The surface this binder covers is a patch of helices and loops on a glutathione peroxidase from Aureispira, where charged and polar side chains lie beside hydrophobic ones. The binder is a 74-residue minibinder.

Target sequence: MSTTSPKSIHTFQIDGLTGGQINFSDYAGKKILLVNVASQCGLTAQYAQLEEMYRNFSDNFVIIACPANNFGAQEPGSNQEIEQFCSTTYQISFPMTTKISVKGNDMHSLYHFVTQKTLNGLQDSDVSWNFQKYIFDEAGYLTHVFAPTVEPADERILAALDIQL

Starting binder: MRPRRAYNFAGVKRSKNFFKLFVAAVRYAGKLRRSGGRGDEAELRRILERARRFSPEERAVALYAFEEQPARRQ

Predicted structure:
Amino acid sequence: MSTTSPKSIHTFQIDGLTGGQINFSDYAGKKILLVNVASQCGLTAQYAQLEEMYRNFSDNFVIIACPANNFGAQEPGSNQEIEQFCSTTYQISFPMTTKISVKGNDMHSLYHFVTQKTLNGLQDSDVSWNFQKYIFDEAGYLTHVFAPTVEPADERILAALDIQL
Amino acid sequence: MRPRRAYNFAGVKRSKNFFKLFVAAVRYAGKLRRSGGRGDEAELRRILERARRFSPEERAVALYAFEEQPARRQ
């Protein structure tokens, strides 16, 4: 049995794509959908689904998207180029981080947390591709992990976010 | 490569039940991909009938969500 209590994502901060810090404690009382993203992926159209969900339900949850180049080198651009792509092509309104690593030896500490059961209290995982989803409850504890191919508007994700149609 | 066009999705007013249409359309597109393009014709007909209540601009938002990026983006 672990002697360490699971951590809340609310204890983390991460650099914002457009500057400043994203402080996860600012989202206390809302569910969080954390997703690693890429602009040159066959799954990149998921951005439109994420944005439509956010527009409709941002009172209940927040989306934090983390650009990452770990899979197929599908996010090669600078942070400025990523910001321009997201704002012009998909008009993303949810918070995004600067580009980080989500796998391997240079993995960001946020992703060490979400992938290790001893830290998050739920499960071990590896990020398997672009658009893997992690859902946290209103107190910031990990409750669900969804594979990249589970679309953002899938009924299982909507249920995990307590979104009623 | 550039997505289909720089459509102003943020500026399109969504009517009250637009999200339900969006979800139905996304689920149908997913079934099409899994079946290699074979779709349930009755389901598509129901989605199209529901879509008639929405503006052409709203329907364009839902359509954009389905479209795959060209192959050079993997």

All structures and outcomes here are computed predictions about the interface, not measurements. Each mutant is built on the baseline, the best design so far, and compared with it. Mutations are always in the binder.

Would you tag P3I+R27H+R73Y as predicted to be better, worse or tied? The binder's P3 rests on target T89, its R27 forms a salt bridge with target E155, and its R73 grazes target Q40, C41 and G42.

Result: Worse. The mutant has no reliable modelled position on the target. Histidine, shorter than arginine and mostly neutral, probably cannot keep the salt bridge, though the other mutations may contribute.

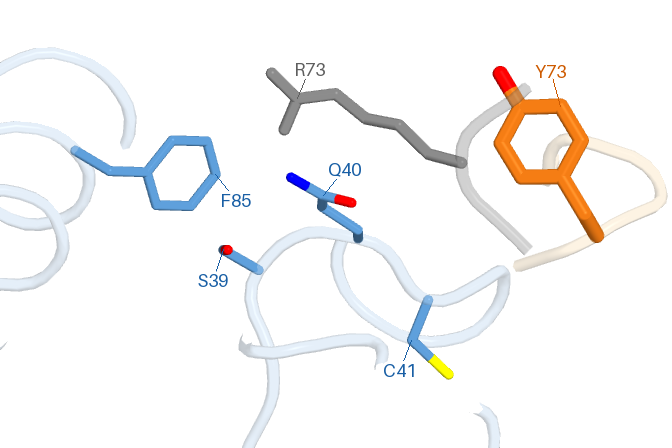
R73Y overlaid on the baseline pose near target Q40, C41 and F85, with the old side chain gray, the new one orange and target residues blue. Only one of the repeated predictions is pictured each time, with dashes for its possible hydrogen bonds; only those that persist from model to model count as bonds in the text.

Does N8K+E67M+Q74T reduce predicted affinity? The binder's N8 and E67 brush target Q91 and A45 respectively, and its Q74 makes a backbone hydrogen bond with the target's own Q74.

Result: Yes, affinity seems to decrease, and the placement becomes uncertain. Such light contacts do not explain the loss.

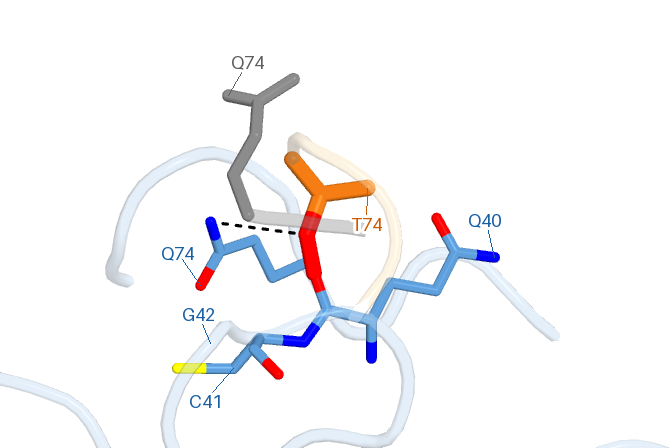
Q74T near target Q40, C41, G42 and Q74.

Does Y64Q make this a better binder in the prediction? Y64, in the binder's third helix, packs against target Y90.

Result: No, a worse one, with no dependable pose. This lone mutation suggests that the aromatic ring matters: flexible, polar glutamine offers Y90 no comparable flat face.

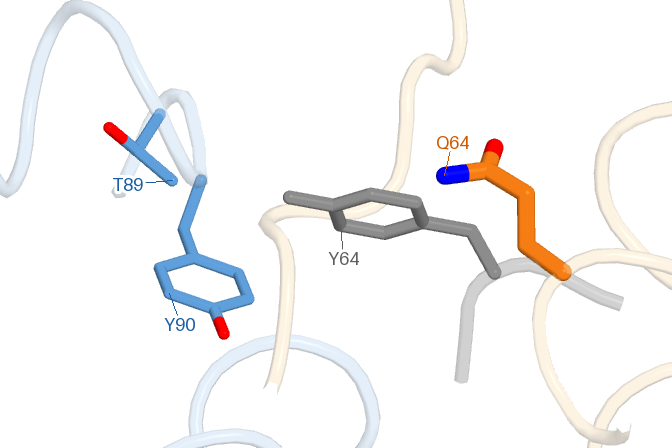
Y64Q overlaid on the baseline pose beside target T89 and Y90.

Is N8H+A10G+V12M expected to outperform the baseline at binding? In the binder's opening loop, A10 touches target Q91 and hydrogen-bonds through the backbone with Q91 and R55. N8 skims target Q91, and V12 skims target R55.

Result: No, it underperforms, and its docking is unresolved. Glycine can make backbone bonds too, but it may loosen the loop that presents them. Its effect cannot be separated from the others.

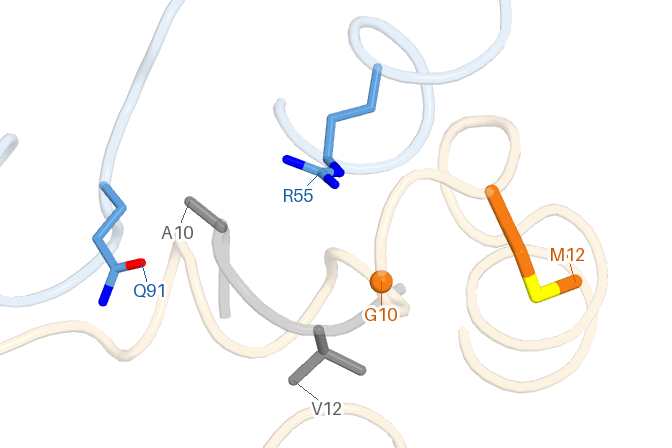
A10G and V12M overlaid on the baseline pose by target R55 and Q91.

In what direction, if any, would V12L+F22K+R33A move predicted binding? V12 is at the fringe of target R55. In the binder's first helix, F22 lies against target Q49 and E52, and R33 pairs with target E151.

Result: Steeply downward, leaving no trustworthy pose. Losing a packing ring and a salt bridge together is a plausible cause. Any attraction between the new lysine and E52 appears insufficient to compensate.

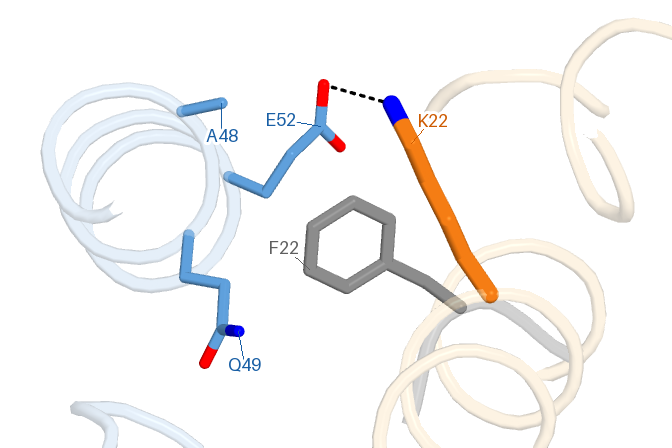
F22K beside target A48, Q49 and E52.

Which tag fits the prediction for F19Y+A65L: better, worse or tie? The binder's F19 nestles among target E52, M53, N56, F57, L158 and L165, while A65 has no lasting contact.

Result: Far worse, with the binder's position in doubt. Tyrosine may bury a hydroxyl in a largely hydrophobic pocket without a bonding partner. The larger leucine could also disturb the binder's own packing.

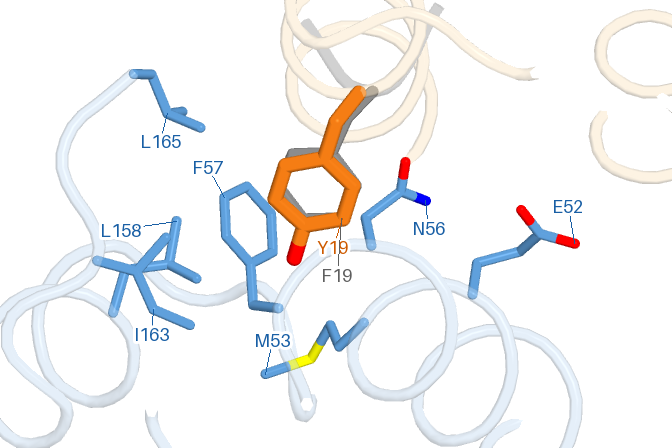
F19Y among target M53, N56, F57, L158 and L165.

Does F19W+E67Q lower the computed affinity? F19 occupies that same pocket, and E67 only just reaches target A45.

Result: Yes, affinity seems to fall, and no clear pose emerges. Tryptophan may be too bulky for the pocket, although E67Q is not ruled out.

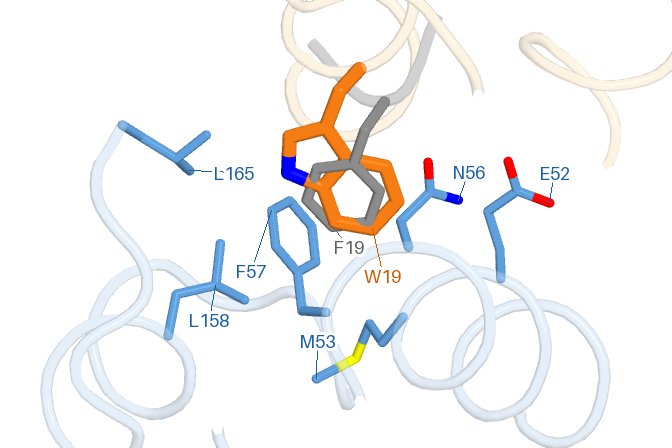
F19W among target M53, N56, F57, L158 and L165.

Is N8I+F9D predicted to make a better binder? The binder's N8 lightly touches target Q91, with which F9 makes a backbone hydrogen bond.

Result: No, a worse one, and it cannot be placed with confidence. A backbone bond needs no particular side chain, so the mutations may act by changing the loop's shape.

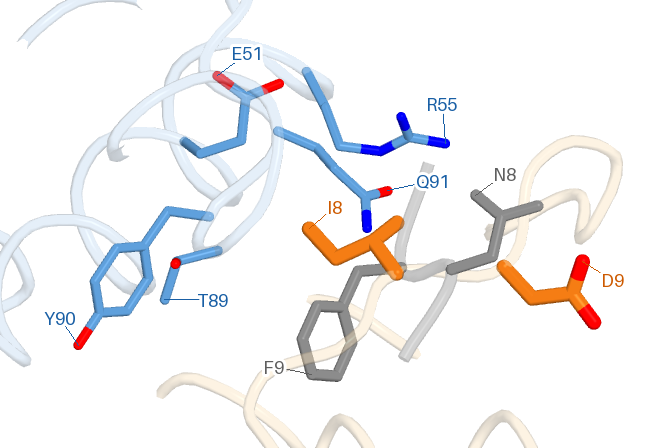
N8I and F9D overlaid on the baseline pose near target R55, Y90 and Q91.

Does P3A+L21F+Y64F outperform the baseline in modelled binding? The binder's P3 sits on target T89 and its Y64 on target Y90, while L21 makes no regular contact.

Result: Yes, by a wide margin, and it becomes the baseline. F64 packs against both T89 and Y90, while neither A3 nor F21 holds a steady contact. Together with Y64Q, this suggests that position 64 needs the ring and can spare the hydroxyl. The gain belongs to the set, however, since F21 could help through the binder's fold.

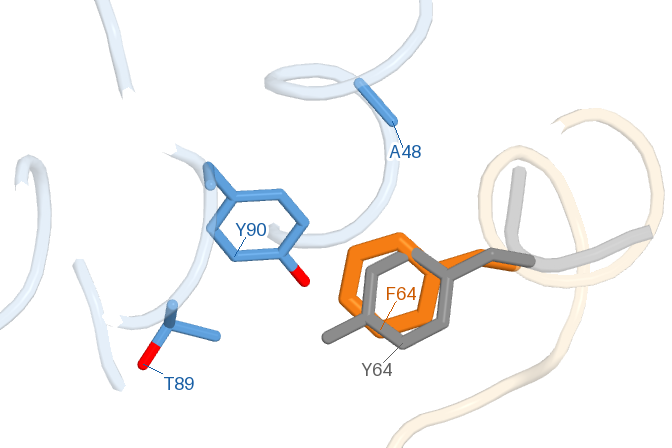
Y64F beside target A48, T89 and Y90.

Which way, if any, does A42E+P70A shift predicted binding? Neither A42, in the binder's second helix, nor P70, in its third, steadily touches the target.

Result: Upward, so both mutations are carried forward. The new residues also stay clear of the target, but binder E68 now packs on target A45 and hydrogen-bonds to Y90. Binder Q69 bonds to target E151, which loses its salt bridge with R33. Removing the proline may let the end of the third helix settle differently, though neither mutation is tested alone.

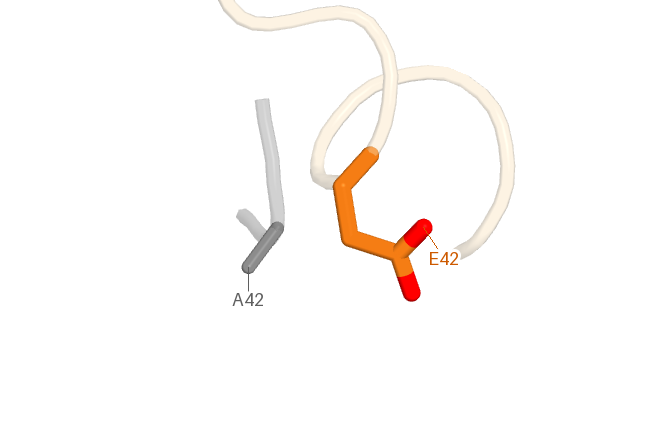
A42E, with no target residue close enough to be drawn.

Would you label R4H+F9E a predicted gain, loss or tie? In this baseline, the binder's R4 leans on target T89, and F9 keeps its backbone bond with target Q91.

Result: A loss. The pose shifts, H4 lets go of T89, and E9 only grazes Q91. Binder A10 loses its bond with Q91 and V23 leaves target L165, although K16 gains a hydrogen bond to the target's Q164 backbone. As with F9D, an acid here may unsettle the loop, but both come with another mutation.

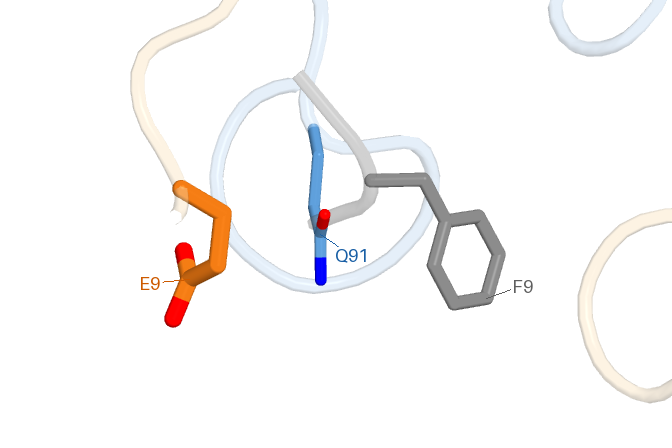
F9E near target Q91, with the old binder overlaid on the new pose.

Does F19Y+F64P weaken predicted affinity? The binder's F19 fills the pocket by target M53 and F57, and F64 lies on target Y90.

Result: Yes, it seems to drop sharply, and the pose is unreliable. Proline removes the ring and probably distorts the third helix. F19Y again accompanies a large loss, but its own share remains unknown.

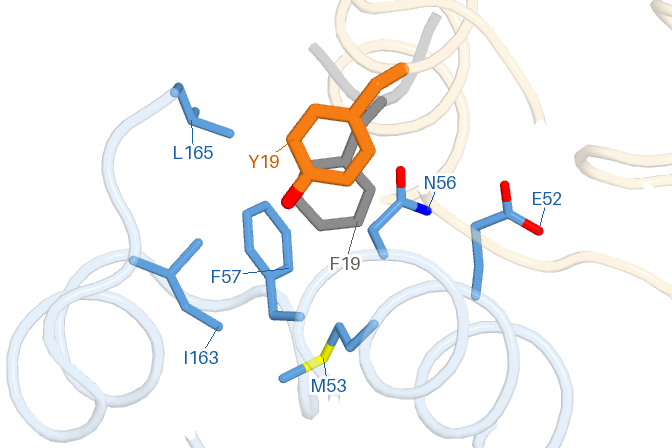
F19Y overlaid on the baseline pose among target M53, N56, F57 and L165.

Does F22D+R73K yield a better binder in the model? F22 covers target Q49 and E52, and R73, in the binder's tail, rests on target G42.

Result: No, a much worse one, with no convincing placement. Aspartate gives up the ring and brings negative charge toward E52, making it a likelier cause than the conservative R73K. Mutants with either charge at position 22 fare badly, which points to lost packing.

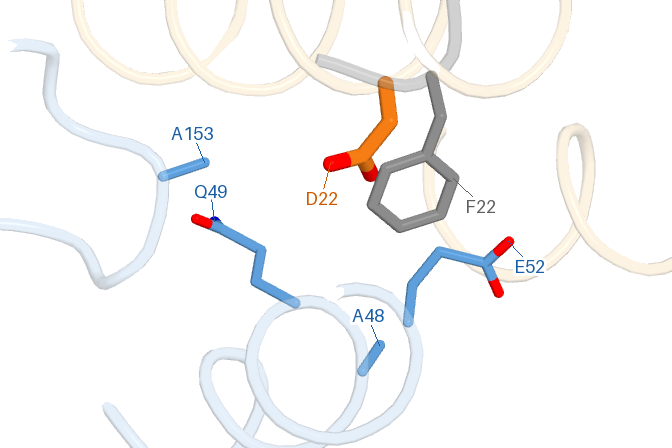
F22D overlaid on the baseline pose near target Q49, E52 and A153.

Should K20D outperform the baseline in predicted binding? The binder's K20 packs against target L165.

Result: No, it underperforms. D20 still touches L165, so the contacts alone do not explain it. L165 ends the target chain as modelled, and its terminal carboxylate may repel aspartate, which is also less suited to a helix than lysine.

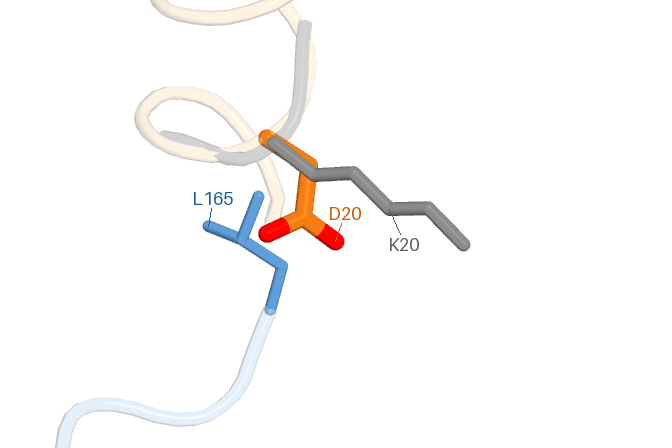
K20D beside target L165.

Where, if anywhere, does K13P take predicted binding? K13 lies in the loop before the binder's first helix and has no persistent target contact.

Result: Upward, and this mutant becomes the baseline. P13 has no steady contact either, so the benefit is probably indirect. Proline may stiffen the loop between binder A10 and R14, both of which engage the target.

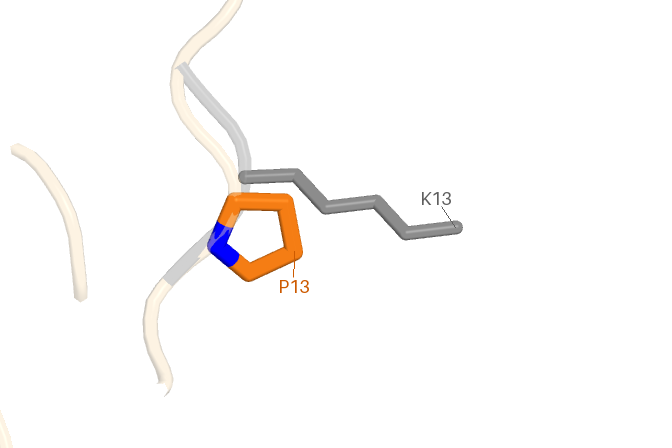
K13P, with no target residue near enough to be drawn.

Is F9Y+V23A+A71R predicted to be better, worse or tied? The binder's F9 now both packs on and bonds with target Q91, V23 sits against target A153 and L165, and A71 has no stable contact.

Result: Worse. Y9 keeps the backbone bond but loses the packing, A23 leaves L165 and scarcely reaches A153, and R71 finds no partner. Binder A10 gains packing on Q91, and F19 on target L158, apparently without making up the difference. Shrinking the valine is a plausible cause, though it is not isolated.

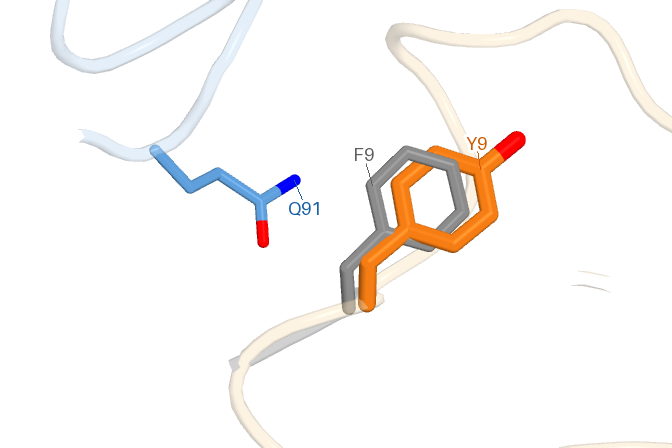
F9Y beside target Q91.

The best design overall is the K13P mutant, which carries P3A+K13P+L21F+A42E+Y64F+P70A. Its interface is modelled with confidence, and it is predicted to bind far better than the start.

Final binder: MRARRAYNFAGVPRSKNFFKFFVAAVRYAGKLRRSGGRGDEEELRRILERARRFSPEERAVALFAFEEQAARRQ

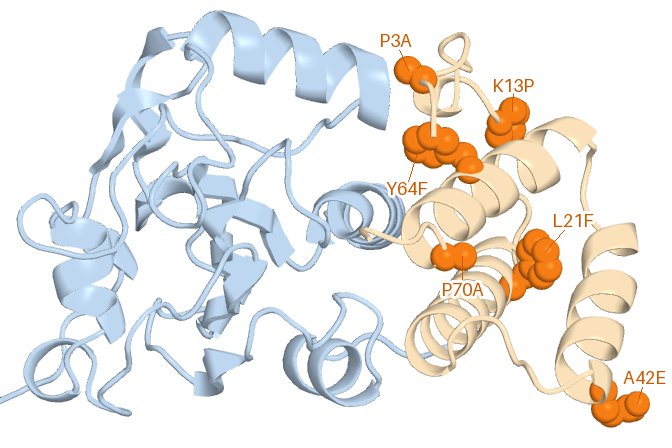
The final complex, with the target pale blue, the binder pale orange and side chains that differ from the start as orange spheres.

For this target, the predictions favor a hydrophobic face on the binder's first helix: phenylalanine at 19 in the pocket by target M53, F57 and L165, phenylalanine at 22 over Q49 and E52, and valine at 23 against A153 and L165. They also favor an aromatic ring at binder position 64 against target Y90, with phenylalanine in the best design.

Around these, the favored design pairs binder R14 and R27 with target E52 and E155, and hydrogen-bonds binder E68 and Q69 to target Y90 and E151. Its opening loop holds target R55 and Q91 through backbone bonds and benefits from proline at 13, a reminder that residues outside the interface can matter.

The clearest changes to avoid are glutamine at binder position 64 and aspartate at 20, each tested alone. Combined mutations also argue, less firmly, against a larger or more polar ring at 19, a charge at 22, an acid at 9, a smaller side chain at 23 and proline at 64.